# A nanobody against a Chromatiaceae STAS domain

The site on this STAS domain-containing protein from Chromatiaceae mixes hydrophobic side chains with charged ones. A binder has to cover the greasy surface without burying the neighbouring charges unpaired. The structures here were computed, and every effect on binding came from calculation, not experiment.

Target: MTTGAAQSSSEGRIVLGGELSICTAAETFARLRGEIEGIAVCDLDLSGICEMDSAGLQLLLWLRQTCEAQGTPFRLIAHSDAVAEVVRLLQLTQHLGMVSDHSAEEQSA

Starting nanobody: QVQLVESGGGLVQAGGSLRLSCAASGSDIGSYTGGWYRQAPGKQRELVAAIDILGGITYADSVKGRFTLSRDNAKNTVYLQMNSLKPEDTAVYYCNVRRRRDYWGQGTQVTVSS

Backbone model:
Amino acid sequence: MTTGAAQSSSEGRIVLGGELSICTAAETFARLRGEIEGIAVCDLDLSGICEMDSAGLQLLLWLRQTCEAQGTPFRLIAHSDAVAEVVRLLQLTQHLGMVSDHSAEEQSA
Amino acid sequence: QVQLVESGGGLVQAGGSLRLSCAASGSDIGSYTGGWYRQAPGKQRELVAAIDILGGITYADSVKGRFTLSRDNAKNTVYLQMNSLKPEDTAVYYCNVRRRRDYWGQGTQVTVSS
């Protein structure tokens, strides 16, 4: 077999499954850092994620920001219910803190 | 169950603009990938634009630079601004939201005349 062929996912599909949490964050970070190196597009598939926490969300935000900084298109192509629940909960928490100046400025835009 | 109501379609001359709206009820649109598909007669339904739960937007190559997707979570609505319309944009446009399964609106006709 060709072990180098597994890394040919440089066309940008990245599939994560299982747990995306503080317990797996370091391993997932190391994998993602390697997989986004030199890719043309990052298509992230989270449909197999069964459990996520705020550390997992921070890792996703880091991934998006890193792709944007290096000029790599970032697309979340699928997500599970577990991902949707955590993202929405944390966005609602952020929204409830909208008395900050950042929230007011974005509303005016 | 999610209910989707599209509006804003119609007849427009080439080069013109339309704005489609998709109001959702029964669920929070911010927890879904939301967007628009279109289907011309005799063709398969194709993606036009989608916005994911992290706020990332994907456009079909044929509409990049001409169409703009946006989402207003407070109004539970997804918008598609369509500019520089061409006759090949003529189709029924369907609002879609997706998580584990797809939910579709009934569609709104967009007709672009030369």

Residues are numbered sequentially along each chain, not by an antibody scheme. In the starting model, the binder's CDR1 met target H79 and R88, CDR2 lay across strand residues F74 and L76 and helix residues V83 and V87, and CDR3 reached D81. Each step edited the incumbent, the best design up to that point.

## The tip of CDR2 and its neighbouring loops

Step 1 combined S31->L in CDR1 with L54->G in CDR2, and predicted binding was severely impaired. Binder S31 had hydrogen-bonded through its backbone to target H79 and rested against R88, while binder L54 had covered target F74 and L76. The variant could not be placed reliably. Added bulk at one position or lost hydrophobic cover at the other could have been responsible.

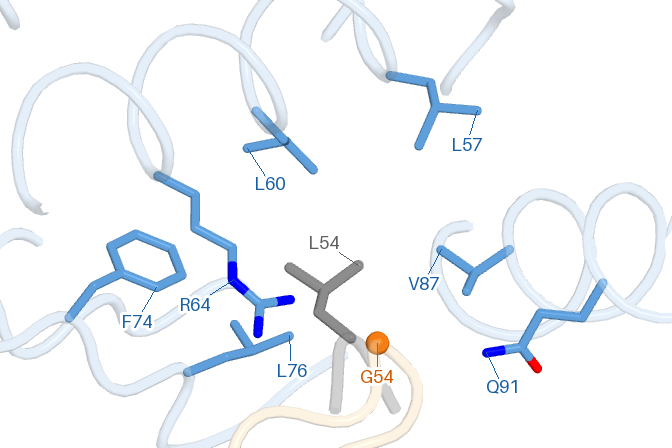
L54->G near target R64, F74 and L76, with the old side chain gray, the new one orange and target residues blue, as in all close-ups. In every panel, a dashed line is a polar contact in that particular model; a bond that most other predictions lack is treated as absent in the text.

Carrying L54->I in step 2, the binder was predicted to bind better and became the incumbent. The residue kept its backbone hydrogen bond to target R64 but traded contact with F74 and L76 for V87. Isoleucine is as hydrophobic as leucine but branches closer to the backbone, a shape that may have fitted better here.

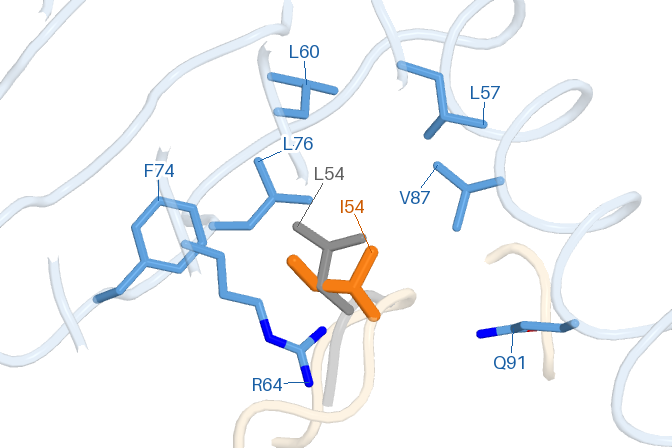
L54->I among target R64, F74, L76 and V87.

Step 3, I54->Q, was expected to weaken binding sharply, and no dependable binding mode emerged. Isoleucine had lain against target V87. A polar amide probably made a poor substitute, since it would have to shed water beside side chains that offer no hydrogen bonds.

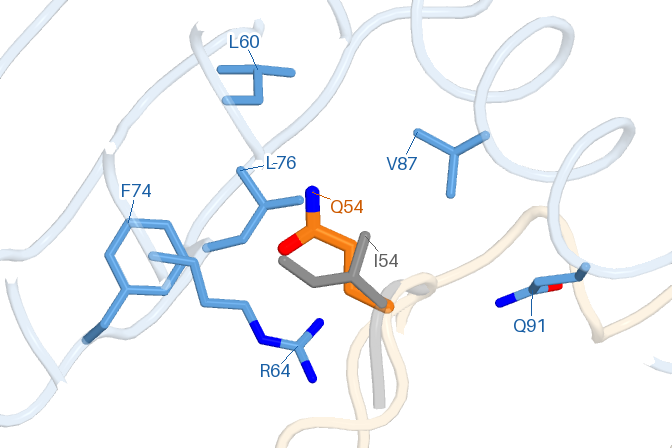
I54->Q laid onto the earlier design's pose, near target R64, L76 and V87.

Modelled binding after step 4, which paired I53->L with R100->K in CDR3, was improved, and both edits were kept. Binder I53 had touched target L76, H79 and V87, with a backbone hydrogen bond to Q91. In a shifted pose, L53 held on to H79 and V87 and spread along the helix to V83, A84 and R88, while binder I54 left V87. Binder K100 only grazed target D81, where arginine had formed a salt bridge. Broader helix coverage was a plausible source of the gain, but neither edit was tested alone.

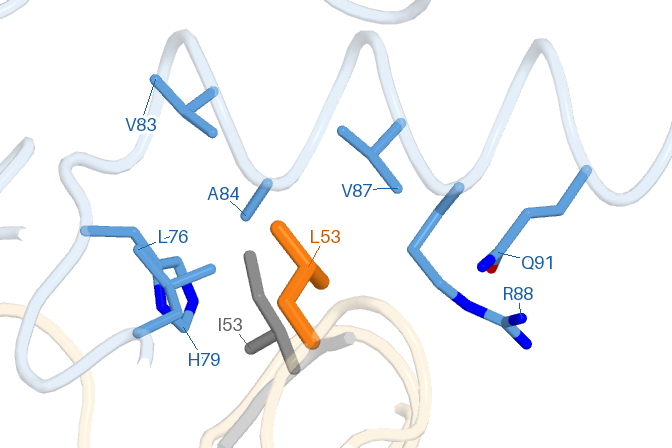
I53->L among target L76, H79, V83, A84, V87 and R88.

## CDR1 around H79 and R88

Step 5 set S31->E against the incumbent, and the variant was the weaker predicted binder. Glutamate retained serine's backbone bond to target H79 and its contact with R88, but formed no salt bridge with that arginine. Meanwhile, binder L53 lost touch with R88. The longer side chain may have disturbed this packing without earning anything from its charge.

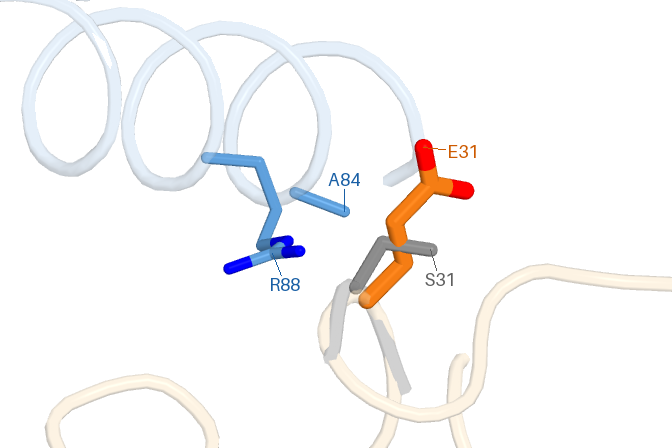
S31->E beside target A84 and R88.

Step 6, Y32->L, brought a large predicted impairment. Binder Y32 had only brushed target H79, so direct contacts did not explain why the variant lacked a credible pose. The aromatic ring may have supported the binder's own loops.

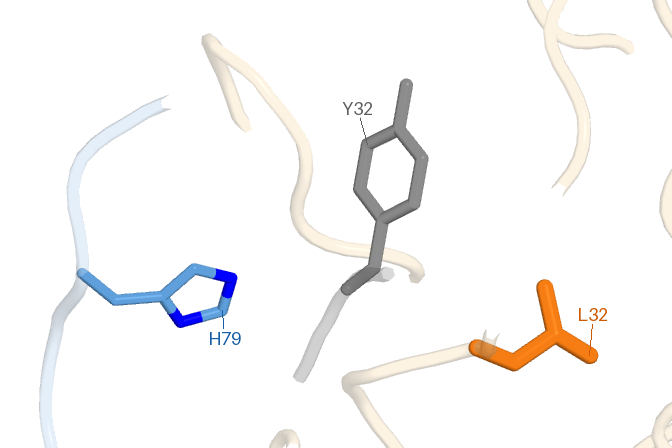
Y32->L laid onto the earlier design's pose, near target H79.

Under D28->W in step 7, computed binding was greatly reduced, and the model found no trustworthy placement. Binder D28 had formed a salt bridge with target R88. Tryptophan can stack against arginine, but it removed the complementary charge and added considerable bulk, either of which could have hurt.

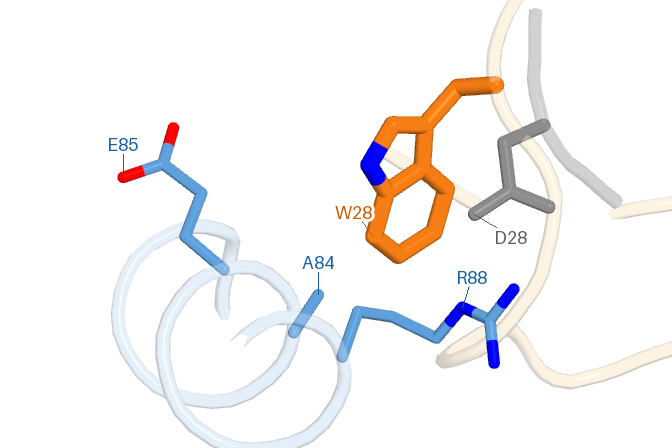
D28->W laid onto the earlier design's pose, near target A84, E85 and R88.

With T33->R in step 8, the binder was predicted to bind much like the incumbent, which stayed in place. Threonine had skimmed target L76 and H79. Arginine reached I77 instead, the pose moved, and binder L53 picked up target L76. These new contacts brought no net benefit.

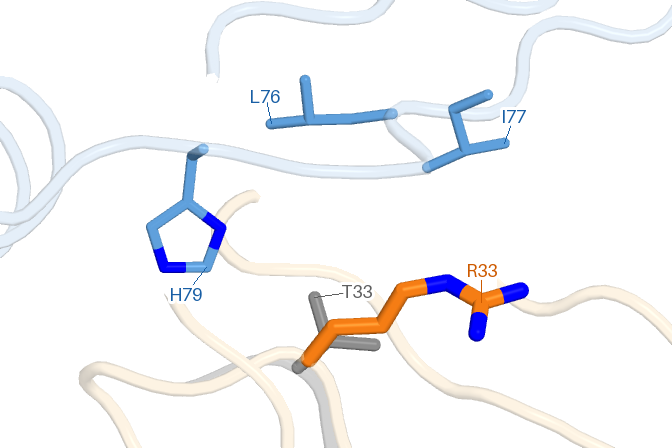
T33->R near target L76, I77 and H79.

Step 9, S31->G, was expected to weaken binding greatly and left the binder's position uncertain. Glycine could in principle still make the backbone bond to target H79, but it has no side chain to rest against R88 and may have loosened the loop. Smallness alone was apparently not enough.

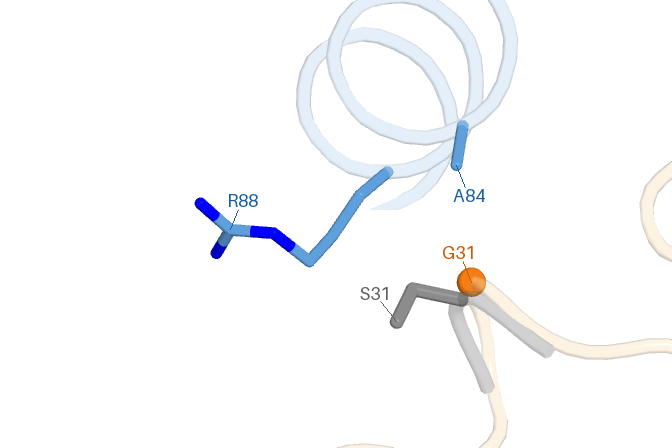
S31->G beside target A84 and R88.

Predicted binding after D28->N and G30->Q, made together in step 10, was far poorer, with no reliable pose. Asparagine kept roughly the shape of binder D28 but lacked the charge that had paired with target R88. Glutamine added a side chain where binder G30 had passed lightly by the same arginine. Charge loss would fit step 7 too, though the effect at position 30 could not be separated.

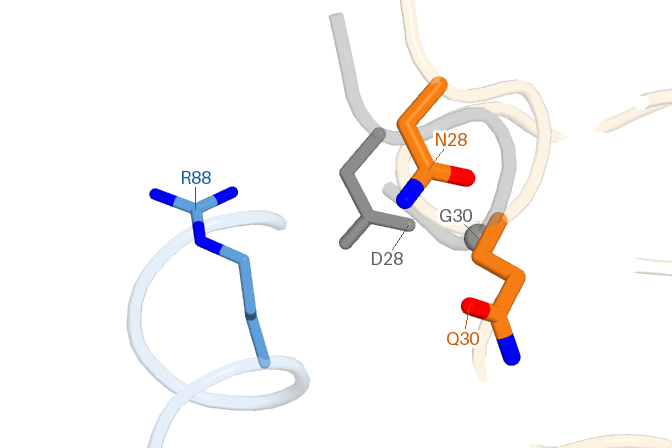
D28->N and G30->Q beside target R88.

## CDR3 at D81

Step 11 compared R99->H with the incumbent, and the variant was predicted to bind much more weakly. Binder R99 had lain along target H79, D81 and A84 and formed a salt bridge with D81. Histidine is shorter and mostly uncharged at neutral pH, so it probably supplied neither the reach nor the charge. No convincing complex was obtained.

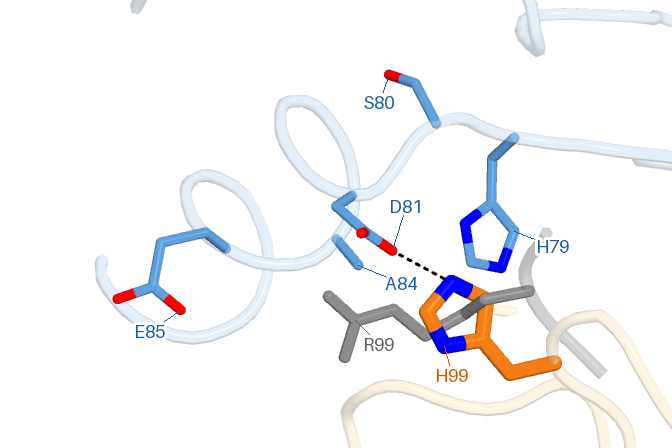
R99->H near target H79, D81 and A84.

## The flank of CDR2

Step 12, I57->Y with T58->Q, produced a steep predicted loss and no well-defined pose. Binder I57 had made no consistent target contact, while T58 had leaned on target R75. Both edits enlarged side chains and replaced beta-branched residues, which favor strand geometry. Crowding or a disturbed CDR2 was possible, but neither edit could be singled out.

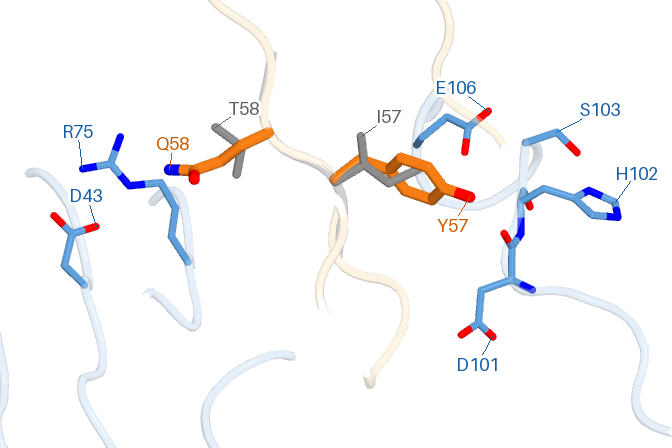
I57->Y and T58->Q laid onto the earlier design's pose, near target R75, D101 and H102.

Under Y59->G in step 13, modelled binding was impaired. Neither residue touched the target consistently, yet the pose shifted and binder R99 lost its close packing with target D81. The effect looked indirect, perhaps because removing the ring left CDR2 less well supported.

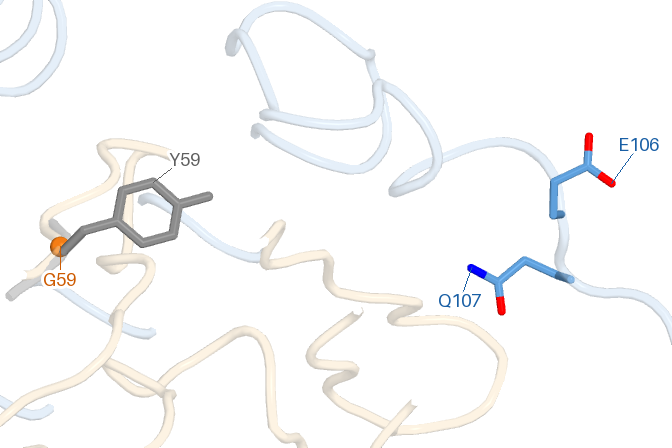
Y59->G with target E106 and Q107.

Carrying G55->N in step 14, the binder was predicted to bind better and took over as the incumbent. Glycine had been in marginal contact with target R64, and asparagine was equally marginal against Q91. Binder D52 also lost a hydrogen bond to the backbone of target L76, so the contacts did not explain the gain. Asparagine tolerates many of the turn conformations that glycine adopts, and may have steadied the loop.

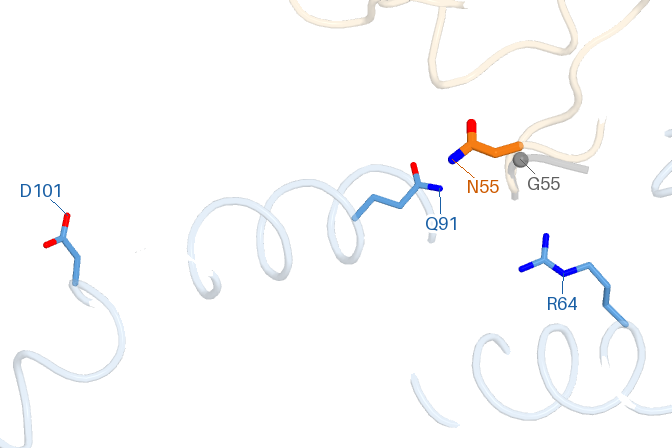
G55->N near target R64, Q91 and D101.

Step 15, N55->Q, was expected to weaken binding drastically, and the binder could not be positioned with any assurance. The edit kept the amide and added just one methylene. Because asparagine had scarcely touched target Q91, a poorer fit to the turn seemed likelier than a lost contact.

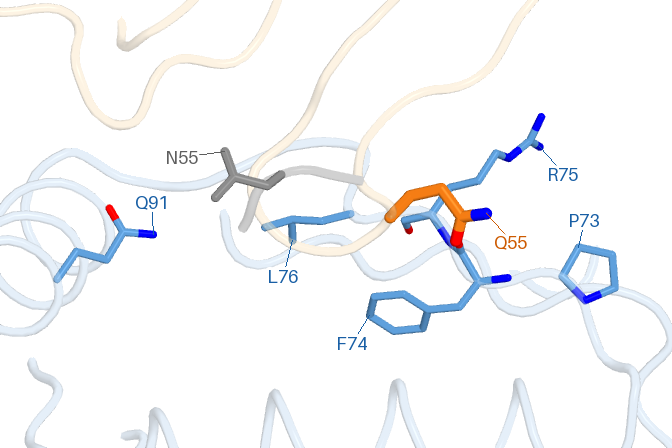
N55->Q laid onto the earlier design's pose, near target F74, R75, L76 and Q91.

## CDR1 beside the helix

Computed binding after S31->F in step 16 was much reduced. Phenylalanine kept the backbone bond to target H79 and the contact with R88, and added A84 and E85. However, the pose shifted, binder L53 lost target R88, and binder R99 lost its packing with D81 and A84. The ring appeared to gain its contacts at the other loops' expense. Taken with glutamate and glycine, this suggested a need for a small but real side chain.

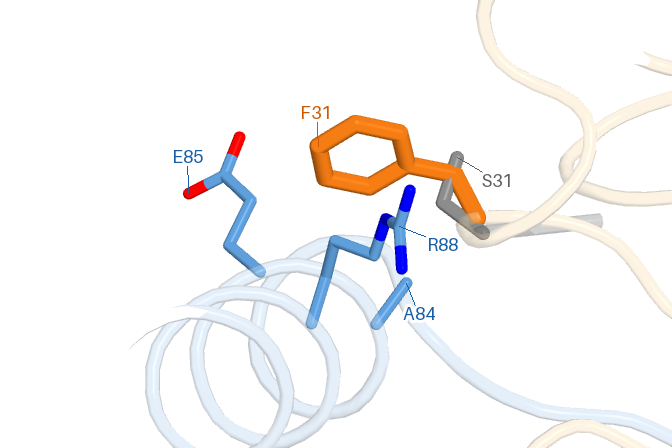
S31->F beside target A84, E85 and R88.

Step 17 set Y32->N against the incumbent, and the variant was by far the weaker predicted binder, with its placement unresolved. Tyrosine's faint contact with target H79 again offered little explanation. Hydrophobic and polar replacements had now both fared badly, consistent with a structural role for the ring.

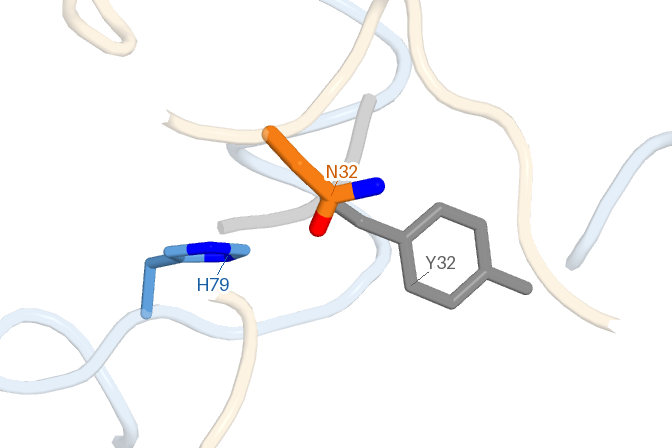
Y32->N near target H79.

## The interface as a whole

The best design was the one from step 14, carrying I53->L, L54->I, G55->N and R100->K. It was predicted to bind far better than the start, although its modelled interface was only moderately certain.

Final nanobody: QVQLVESGGGLVQAGGSLRLSCAASGSDIGSYTGGWYRQAPGKQRELVAAIDLINGITYADSVKGRFTLSRDNAKNTVYLQMNSLKPEDTAVYYCNVRRKRDYWGQGTQVTVSS

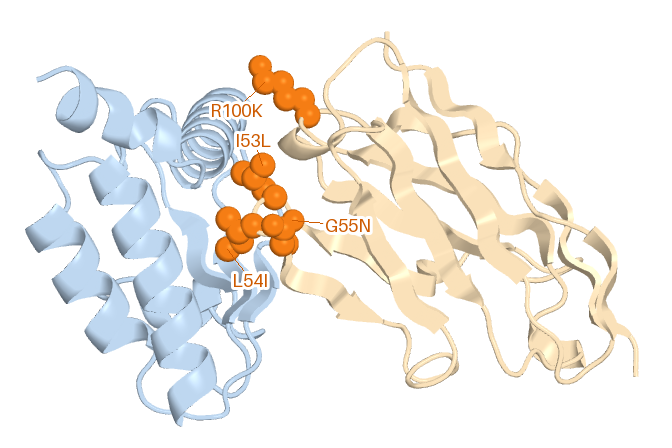
The final complex, with the target pale blue, the binder pale orange and side chains that differ from the start as orange spheres.

The predictions favored a hydrophobic CDR2 tip flanked by charge pairs. In the final model, binder L53 covered target H79, V83, A84, V87 and R88, and its backbone bonded to Q91. Binder I54 lay against target R64 and bonded to it through the backbone, while binder D52 touched target L76. On the flanks, the models favored an acid at binder position 28 for target R88 and a long basic side chain at 99 for target D81. Binder K100 also formed a salt bridge with D81 in this model, though that contact had been faint in step 4.

Around this core, the predictions favored serine at binder position 31, tyrosine at 32 and 59, and asparagine at 55, while position 33 tolerated arginine. They argued against removing the charge at 28 or 99, enlarging or deleting the side chain at 31, placing glutamine at 54 or 55, and enlarging 57 and 58 together. They also cautioned against treating a residue as expendable simply because it hardly touched the target.